Designing a Nanobody Against a Lysobacter Lysozyme Inhibitor

A tryptophan in a loop of the target is the landmark of this binding site, touched by all three complementarity-determining regions (CDRs) of the starting nanobody. The target is the membrane-bound lysozyme inhibitor of c-type lysozyme from Lysobacter. All structures and effects described here come from computation, not from laboratory measurement.

Target sequence: MSTSVRLAALLSATIVLSACGAPEVPERMPFAEPGVEFEITPVDRNCTPDGAYVARVSWEVPQSMGSKIEVQVGADERKVFTRSNEAVGSEETGQWTSAGMVFVLTERDSGMVLAAKQAGPGNCGG

Starting nanobody: EVQLVESGGGLVQPGGSLRLSCAASGFTLNDGAIIGWVRRAPGKGEELVARLVIRFDFTSYADSVKGRFTISADISKNTAYLQMNSLRVEDTAVYYCARREVTLRGRPRGEAYWGQGTLVTVSS

Co-folded model of the target and the binder:
């Protein structure tokens, strides 16, 4: 007779709770769905000594994809920067935008990733 | 009065480790802070070593220290840290902690604050 260790102890230990996270960003960056424009542009030449700058984040989304958008920051755990009900718009960051930061544009109802790109270096010229 | 005080510097052999601390007083670390560590070596200018944007948990490092140094912050202790591993002679410098408060949106009005520095010497 095989010793059947009751799997009851194993089943409780193997419940892996999926993180309730945003949809994964496509591996290839920059990425944008056809017709989507998504830009992160320094607003001036002022940078902090540590290289942070103010960016204007702008988007244009085709009418067929909706107008309820959300801009998030982060590769894995993303946090909301701004939301808008306008298919064409922009918003300035605070002076925290840094080269390498991942910005993600999503459609808010579906969670579909419409675009993603990394912020470039600031235009730190003085 | 707002102060940043660095500590944890000293003499260490190559391959060793140090943890620098940057204690804040007169203000509280929060999501709106950006923490930087800057070093000045003899005969060289300032080098940004590490940066943390707390709101987004975004870190960046100079190429010269990637994989060896780790920046972090403990908001409950009002303190930022720089863990320095696998130290090399060329890491010898005075290390300064810097902090800037920023808003999520719009242009910043916060001041940048600097500590007085802590000396790290790496030698055989």
């Amino acid at each position: 007779m095989s010793t059947s260790v009751r799997l009851a102890a194993l089943l409780s230990a193997t419940i892996v709770l999926s993180a309730c996270g945003a949809p994964e960003v496509p591996e290839r960056m920059p990425f944008a769905e056809p017709g989507v424009e998504f830009e992160i542009t320094p607003v001036d030449r002022n940078c902090t000594p540590d290289g942070a700058y103010v960016a204007r984040v702008s988007w244009e989304v085709p009418q067929s994809m909706g107008s309820k958008i959300e801009v998030q920051v982060g590769a894995d755990e993303r946090k909301v920067f701004t939301r808008s009900n306008e298919a064409v718009g922009s918003e300035e960051t605070g002076q925290w935008t840094s080269a390498g930061m991942v910005f993600v544009l999503t459609e808010r109802d579906s969670g579909m990733v419409l675009a993603a790109k990394q912020a470039g270096p600031g235009n730190c010229g003085g | 009065e707002v102060q940043l005080v660095e500590s944890g510097g000293g003499l260490v052999q190559p391959g060793g480790s140090l943890r620098l601390s940057c204690a804040a007083s007169g203000f509280t670390l929060n999501d709106g802070a950006i923490i930087g560590w800057v070093r000045r070596a003899p005969g060289k200018g300032e080098e940004l070593v590490a940066r943390l944007v707390i709101r987004f948990d975004f870190t960046s490092y100079a190429d010269s220290v990637k994989g060896r140094f780790t920046i972090s912050a403990d908001i409950s202790k009002n303190t930022a840290y720089l863990q320095m591993n696998s130290l090399r002679v060329e890491d010898t410098a005075v290390y300064y902690c810097a902090r800037r408060e920023v808003t999520l949106r719009g242009r910043p009005r916060g001041e940048a604050y600097w500590g007085q520095g802590t000396l790290v010497t790496v030698s055989s």

Residues are numbered sequentially along each chain, not by an antibody scheme. The tryptophan is target Trp96, and binder Ile34, Phe56 and Val102 rest against it. Each round makes one swap in the nanobody and compares the result with the reference, the best design so far.

Round 1. Arg100Leu, in CDR3, is predicted to impair binding severely. The arginine lies against target Thr48, whereas the leucine variant cannot be placed reliably on the target. That contact hardly explains so large a loss, though the arginine's length or charge may matter. The starting design remains the reference.

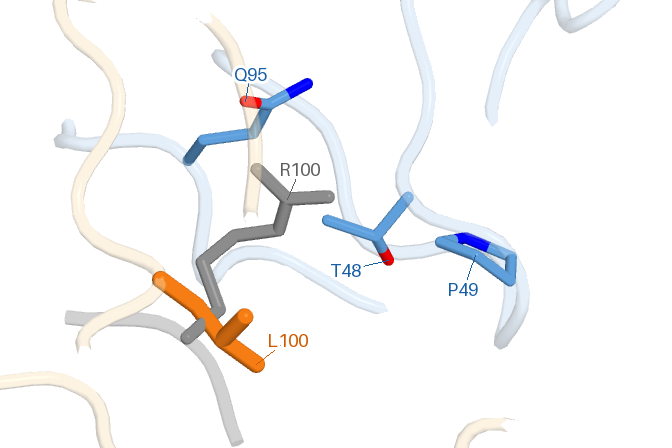
Arg100Leu beside target Thr48, Pro49 and Gln95, with the old side chain gray, the new one orange and target residues blue. In every panel, a dashed line is a polar contact in that particular model; some don't hold up in repeat predictions, and the text doesn't count them.

Round 2. Ala112Ile, in CDR3, is predicted to improve binding and is carried forward. Neither residue keeps a steady contact with the target, so the effect is probably indirect. Binder Arg100 gains a salt bridge to target Asp50 and hydrogen bonds to Thr48 and the Gln95 backbone, while binder Pro108 loses its packing against Gln95. The bulkier isoleucine may help position the loop.

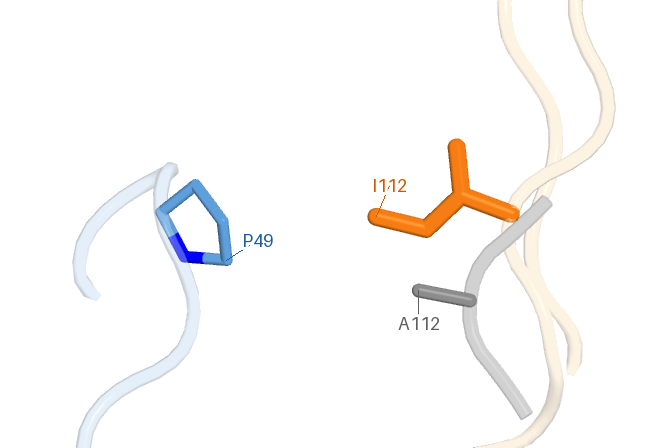
Ala112Ile, shown with target Pro49.

Round 3. With Val53Leu in CDR2, predicted binding is greatly impaired, and the swap is dropped. Valine sits against target Met101, but leucine yields no dependable model of the complex. The space may be too tight for an extra carbon.

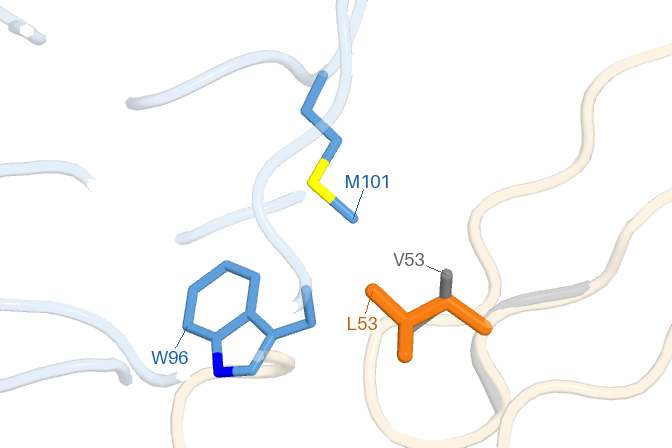
Val53Leu near target Trp96 and Met101.

Round 4. The CDR2 swap Arg51Lys is predicted to impair binding sharply. Arginine forms a salt bridge with target Asp50 and a hydrogen bond to Ser98. Lysine keeps the charge, yet the binding geometry becomes uncertain, suggesting that the broad guanidinium group is needed to reach both partners. Arginine stays.

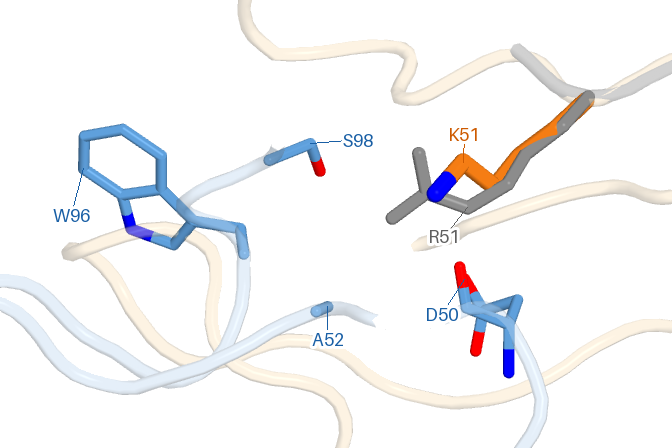
Arg51Lys with target Asp50, Trp96 and Ser98.

Round 5. Phe56Met, also in CDR2, greatly impairs predicted binding and is set aside. The phenyl ring nestles against target Val73, Lys79 and Trp96, while the methionine variant finds no convincing fit. A flexible hydrophobic chain apparently cannot replace a flat, rigid ring here.

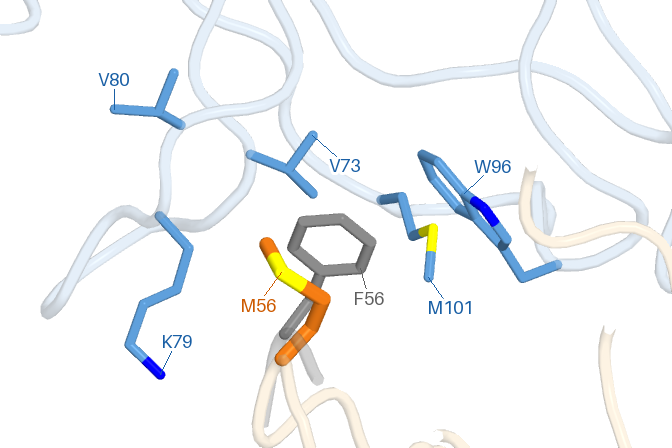
Phe56Met among target Val73, Lys79, Trp96 and Met101.

Round 6. Arg109Pro, in CDR3, leaves predicted binding essentially unchanged. Neither side chain engages the target consistently, and the hydrogen bond from binder Arg100 to target Thr48 disappears at no evident cost. The reference stands.

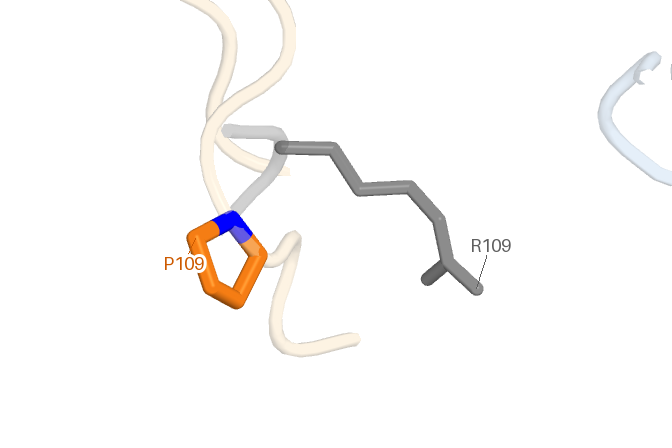
Arg109Pro, with no target residue close enough to draw.

Round 7. Val53Ile is predicted to impair binding heavily. Isoleucine shares the beta branching of the valine that touches target Met101, yet it too gives no reliable complex. Both larger residues fare badly, which points to a size limit, and valine is kept.

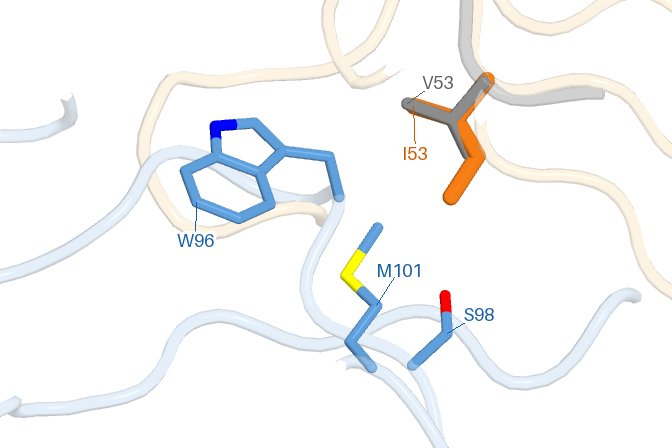
Val53Ile beside target Trp96, Ser98 and Met101.

Round 8. In CDR3, Arg105Asn severely impairs modelled binding and is discarded. Arginine lies along target Phe81 and Glu91 and pairs with the glutamate's charge. Short, neutral asparagine cannot make that salt bridge, a likely reason why the variant has no well-defined position on the target.

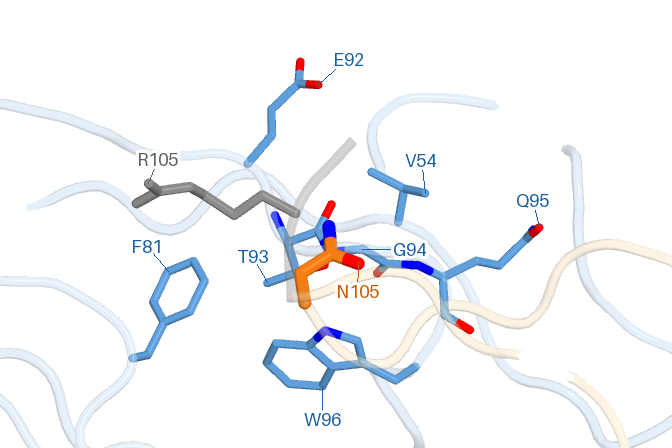
Arg105Asn with target Phe81, Glu92, Thr93 and Trp96.

Round 9. Leu104Phe, in CDR3, is expected to impair binding greatly. Leucine contacts target Phe81 while its backbone hydrogen-bonds to Gly94 and Trp96. No trustworthy arrangement emerges with phenylalanine, perhaps because the larger ring pushes this backbone away from its partners. Leucine stays.

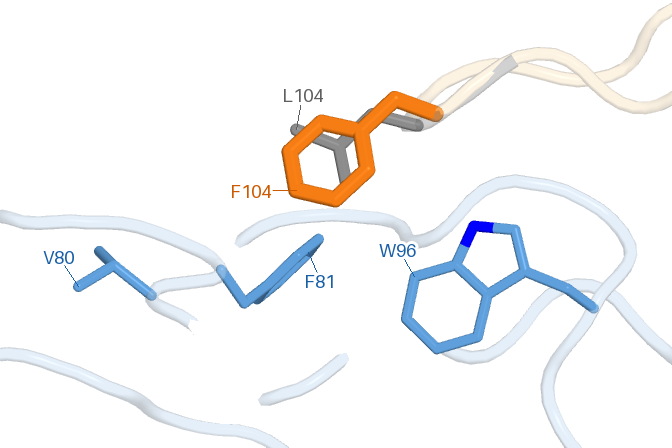
Leu104Phe next to target Val80, Phe81 and Trp96.

Round 10. Phe58Tyr, in CDR2, is predicted to impair binding and is not kept. Phenylalanine covers target Ser98, Gly100 and Met101. Tyrosine adds a hydrogen bond to the target's Ala99 backbone but gives up Ser98. Elsewhere in the binder, Phe56 replaces Val53 against target Met101, Ile112 meets target Pro49, and Arg100 loses its hydrogen bond to target Thr48. The new contacts seem not to repay the disturbance.

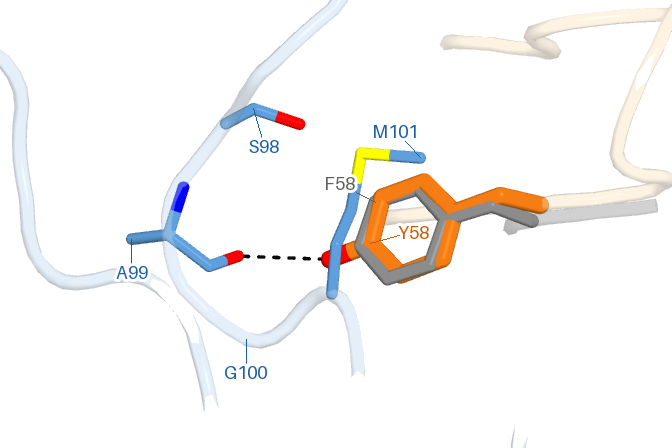
Phe58Tyr alongside target Ser98, Ala99, Gly100 and Met101.

Round 11. At the same position, Phe58Asp drastically impairs predicted binding. The ring over target Ser98, Gly100 and Met101 is gone, and the complex can no longer be modelled with confidence. Together with the milder loss for tyrosine, this suggests a patch suited to a nonpolar ring. Phenylalanine remains.

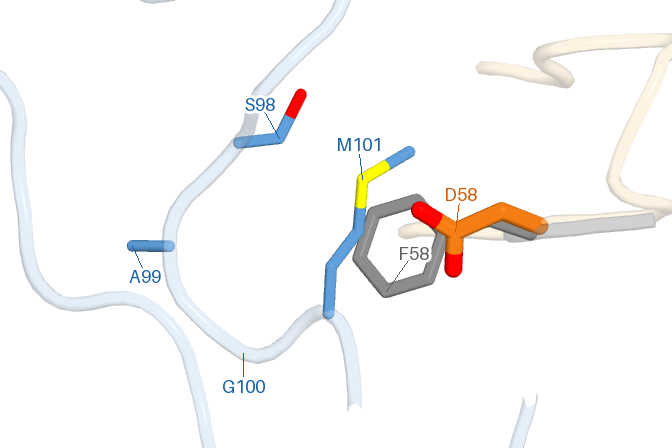
Phe58Asp with target Ser98, Ala99, Gly100 and Met101.

Round 12. Arg109Ile is predicted to improve binding, and it joins Ile112 in the reference. Neither the old nor the new residue holds a lasting target contact, so the contacts do not explain the gain. Removing the charge is not sufficient in itself, since proline did that without benefit.

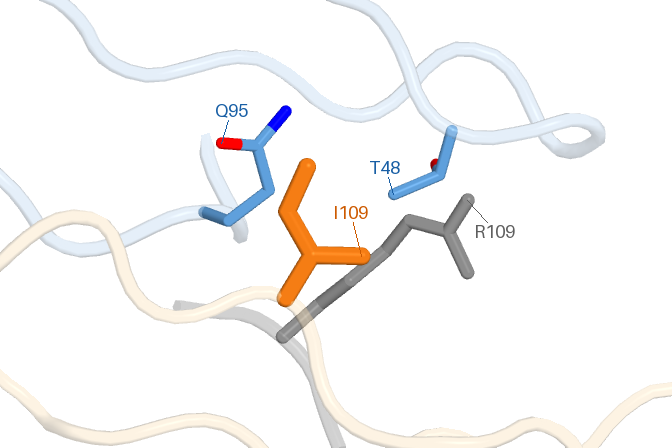
Arg109Ile, shown with target Thr48 and Gln95.

Round 13. Arg51Lys, repeated on the updated reference, again impairs predicted binding severely and is dropped. Arginine still links target Asp50 and Ser98, and lysine still leaves the nanobody's placement uncertain. The preference thus holds in both backgrounds.

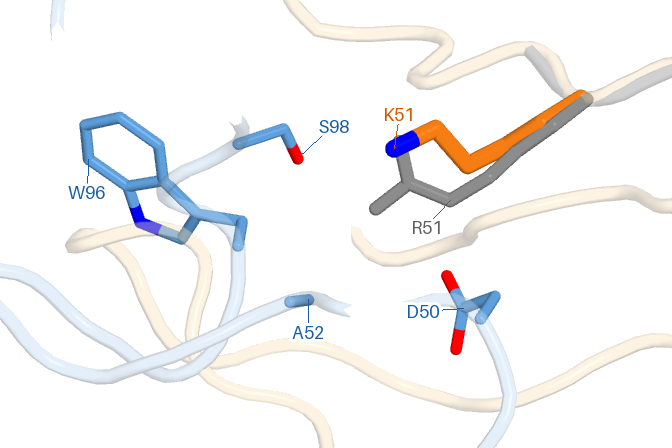
Arg51Lys near target Asp50, Ala52 and Ser98.

Round 14. Arg105Phe is predicted to impair binding greatly. In this reference the arginine hydrogen-bonds to target Thr82 and forms a salt bridge with Glu91; phenylalanine can do neither and gives no credible complex. As with asparagine, the missing long, charged side chain is the likely cause. Arginine is retained.

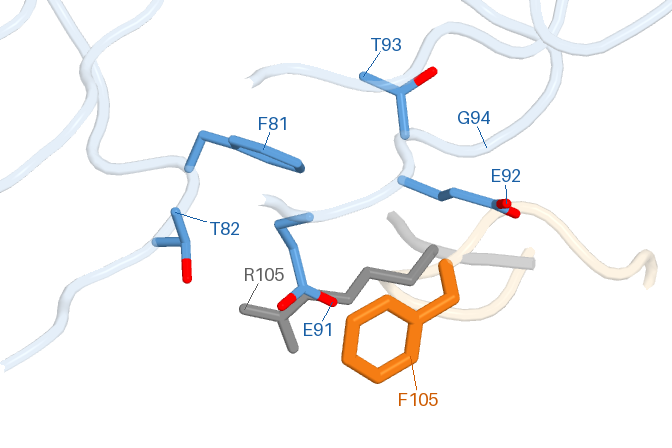
Arg105Phe beside target Phe81, Thr82 and Glu91.

Round 15. Pro108Arg, in CDR3, improves predicted binding and enters the reference. Both residues only graze target Gln95. Binder Val102 now presses against that glutamine, while binder Arg100 loses its hydrogen bond to target Thr48. Releasing proline's backbone constraint may let the loop settle differently.

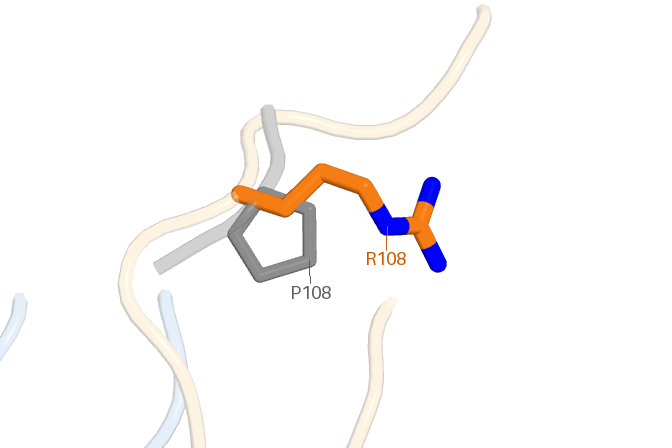
Pro108Arg, with no target residue near enough to show.

Round 16. With Arg100Lys, binding is predicted to be impaired, so arginine stays. Lysine preserves the packing against target Thr48 and the salt bridge to Asp50, and adds a hydrogen bond to Thr48, but loses the one to the Gln95 backbone. Given the heavier loss with leucine in the starting design, charge probably does part of the work and arginine's reach the rest.

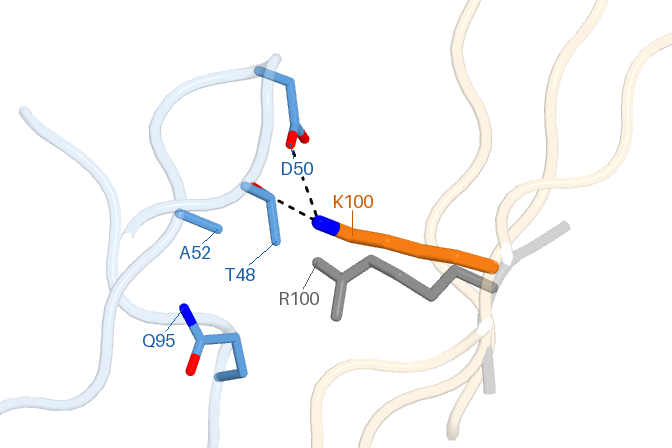
Arg100Lys among target Thr48, Asp50 and Gln95.

Round 17. Val102Tyr, in CDR3, makes little difference to predicted binding and is not adopted. Valine touches target Gln95 and Trp96, whereas tyrosine keeps only Trp96, and the backbone of binder Thr103 loses its hydrogen bond to that tryptophan. The ring's larger surface may offset these losses.

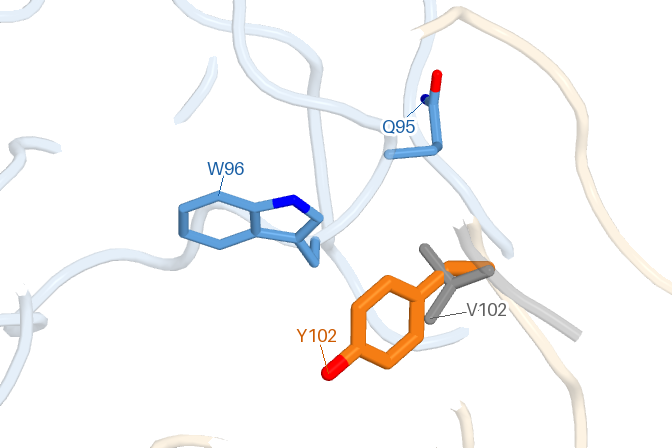
Val102Tyr next to target Gln95 and Trp96.

Round 18. Gly106Pro, in CDR3, is predicted to impair binding severely, and glycine is kept. Its backbone hydrogen-bonds to that of target Thr93, while the proline variant has no clear bound arrangement. Proline lacks an amide hydrogen and restricts backbone angles, and either feature could break this pairing.

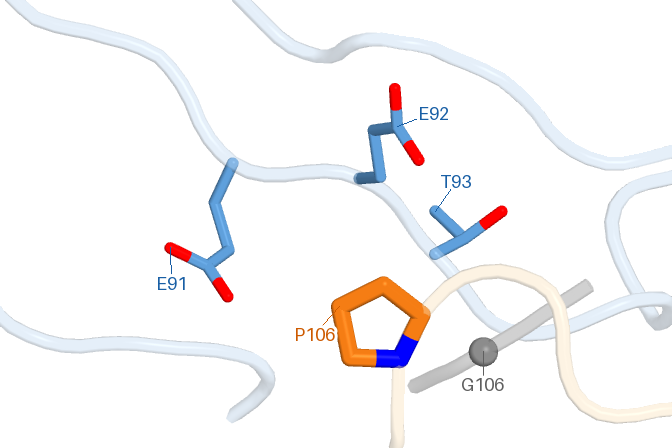
Gly106Pro with target Glu91, Glu92 and Thr93.

The best design of the series is that of round 15, which carries Pro108Arg, Arg109Ile and Ala112Ile. It is predicted to bind far better than the start, and its interface is modelled with confidence.

Final nanobody: EVQLVESGGGLVQPGGSLRLSCAASGFTLNDGAIIGWVRRAPGKGEELVARLVIRFDFTSYADSVKGRFTISADISKNTAYLQMNSLRVEDTAVYYCARREVTLRGRRIGEIYWGQGTLVTVSS

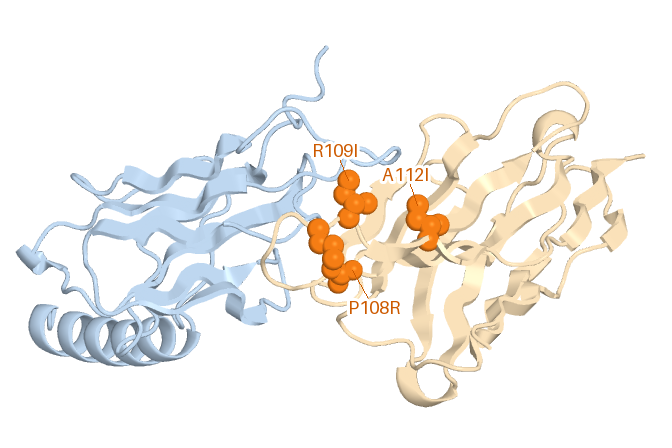
The final complex, with the target pale blue, the nanobody pale orange and side chains that differ from the start as orange spheres.

The predictions favor a binder that fits closely around target Trp96 and Met101, with charged residues at the flanks. In CDR2 this means a small valine at 53 and phenylalanines at 56 and 58. In CDR3 it means leucine at 104 and glycine at 106, whose backbones pair with target Gly94 and Thr93, while 102 accepts valine or tyrosine. Arginine is preferred at binder positions 51 and 100, facing target Asp50, and at 105, facing Glu91. Binder Arg107, never varied, adds salt bridges to target Asp44 and Glu92, although it lies near the like charge of target Arg56.

The predictions disfavor extra bulk at binder positions 53 and 104, loss of the ring at 56, polar groups at 58, proline at 106, and replacement of the tested contact arginines, even by lysine at 51 and 100. The favored changes lie in CDR3 outside the main contacts, where arginine at 108 and isoleucines at 109 and 112 may support the loop that meets the target.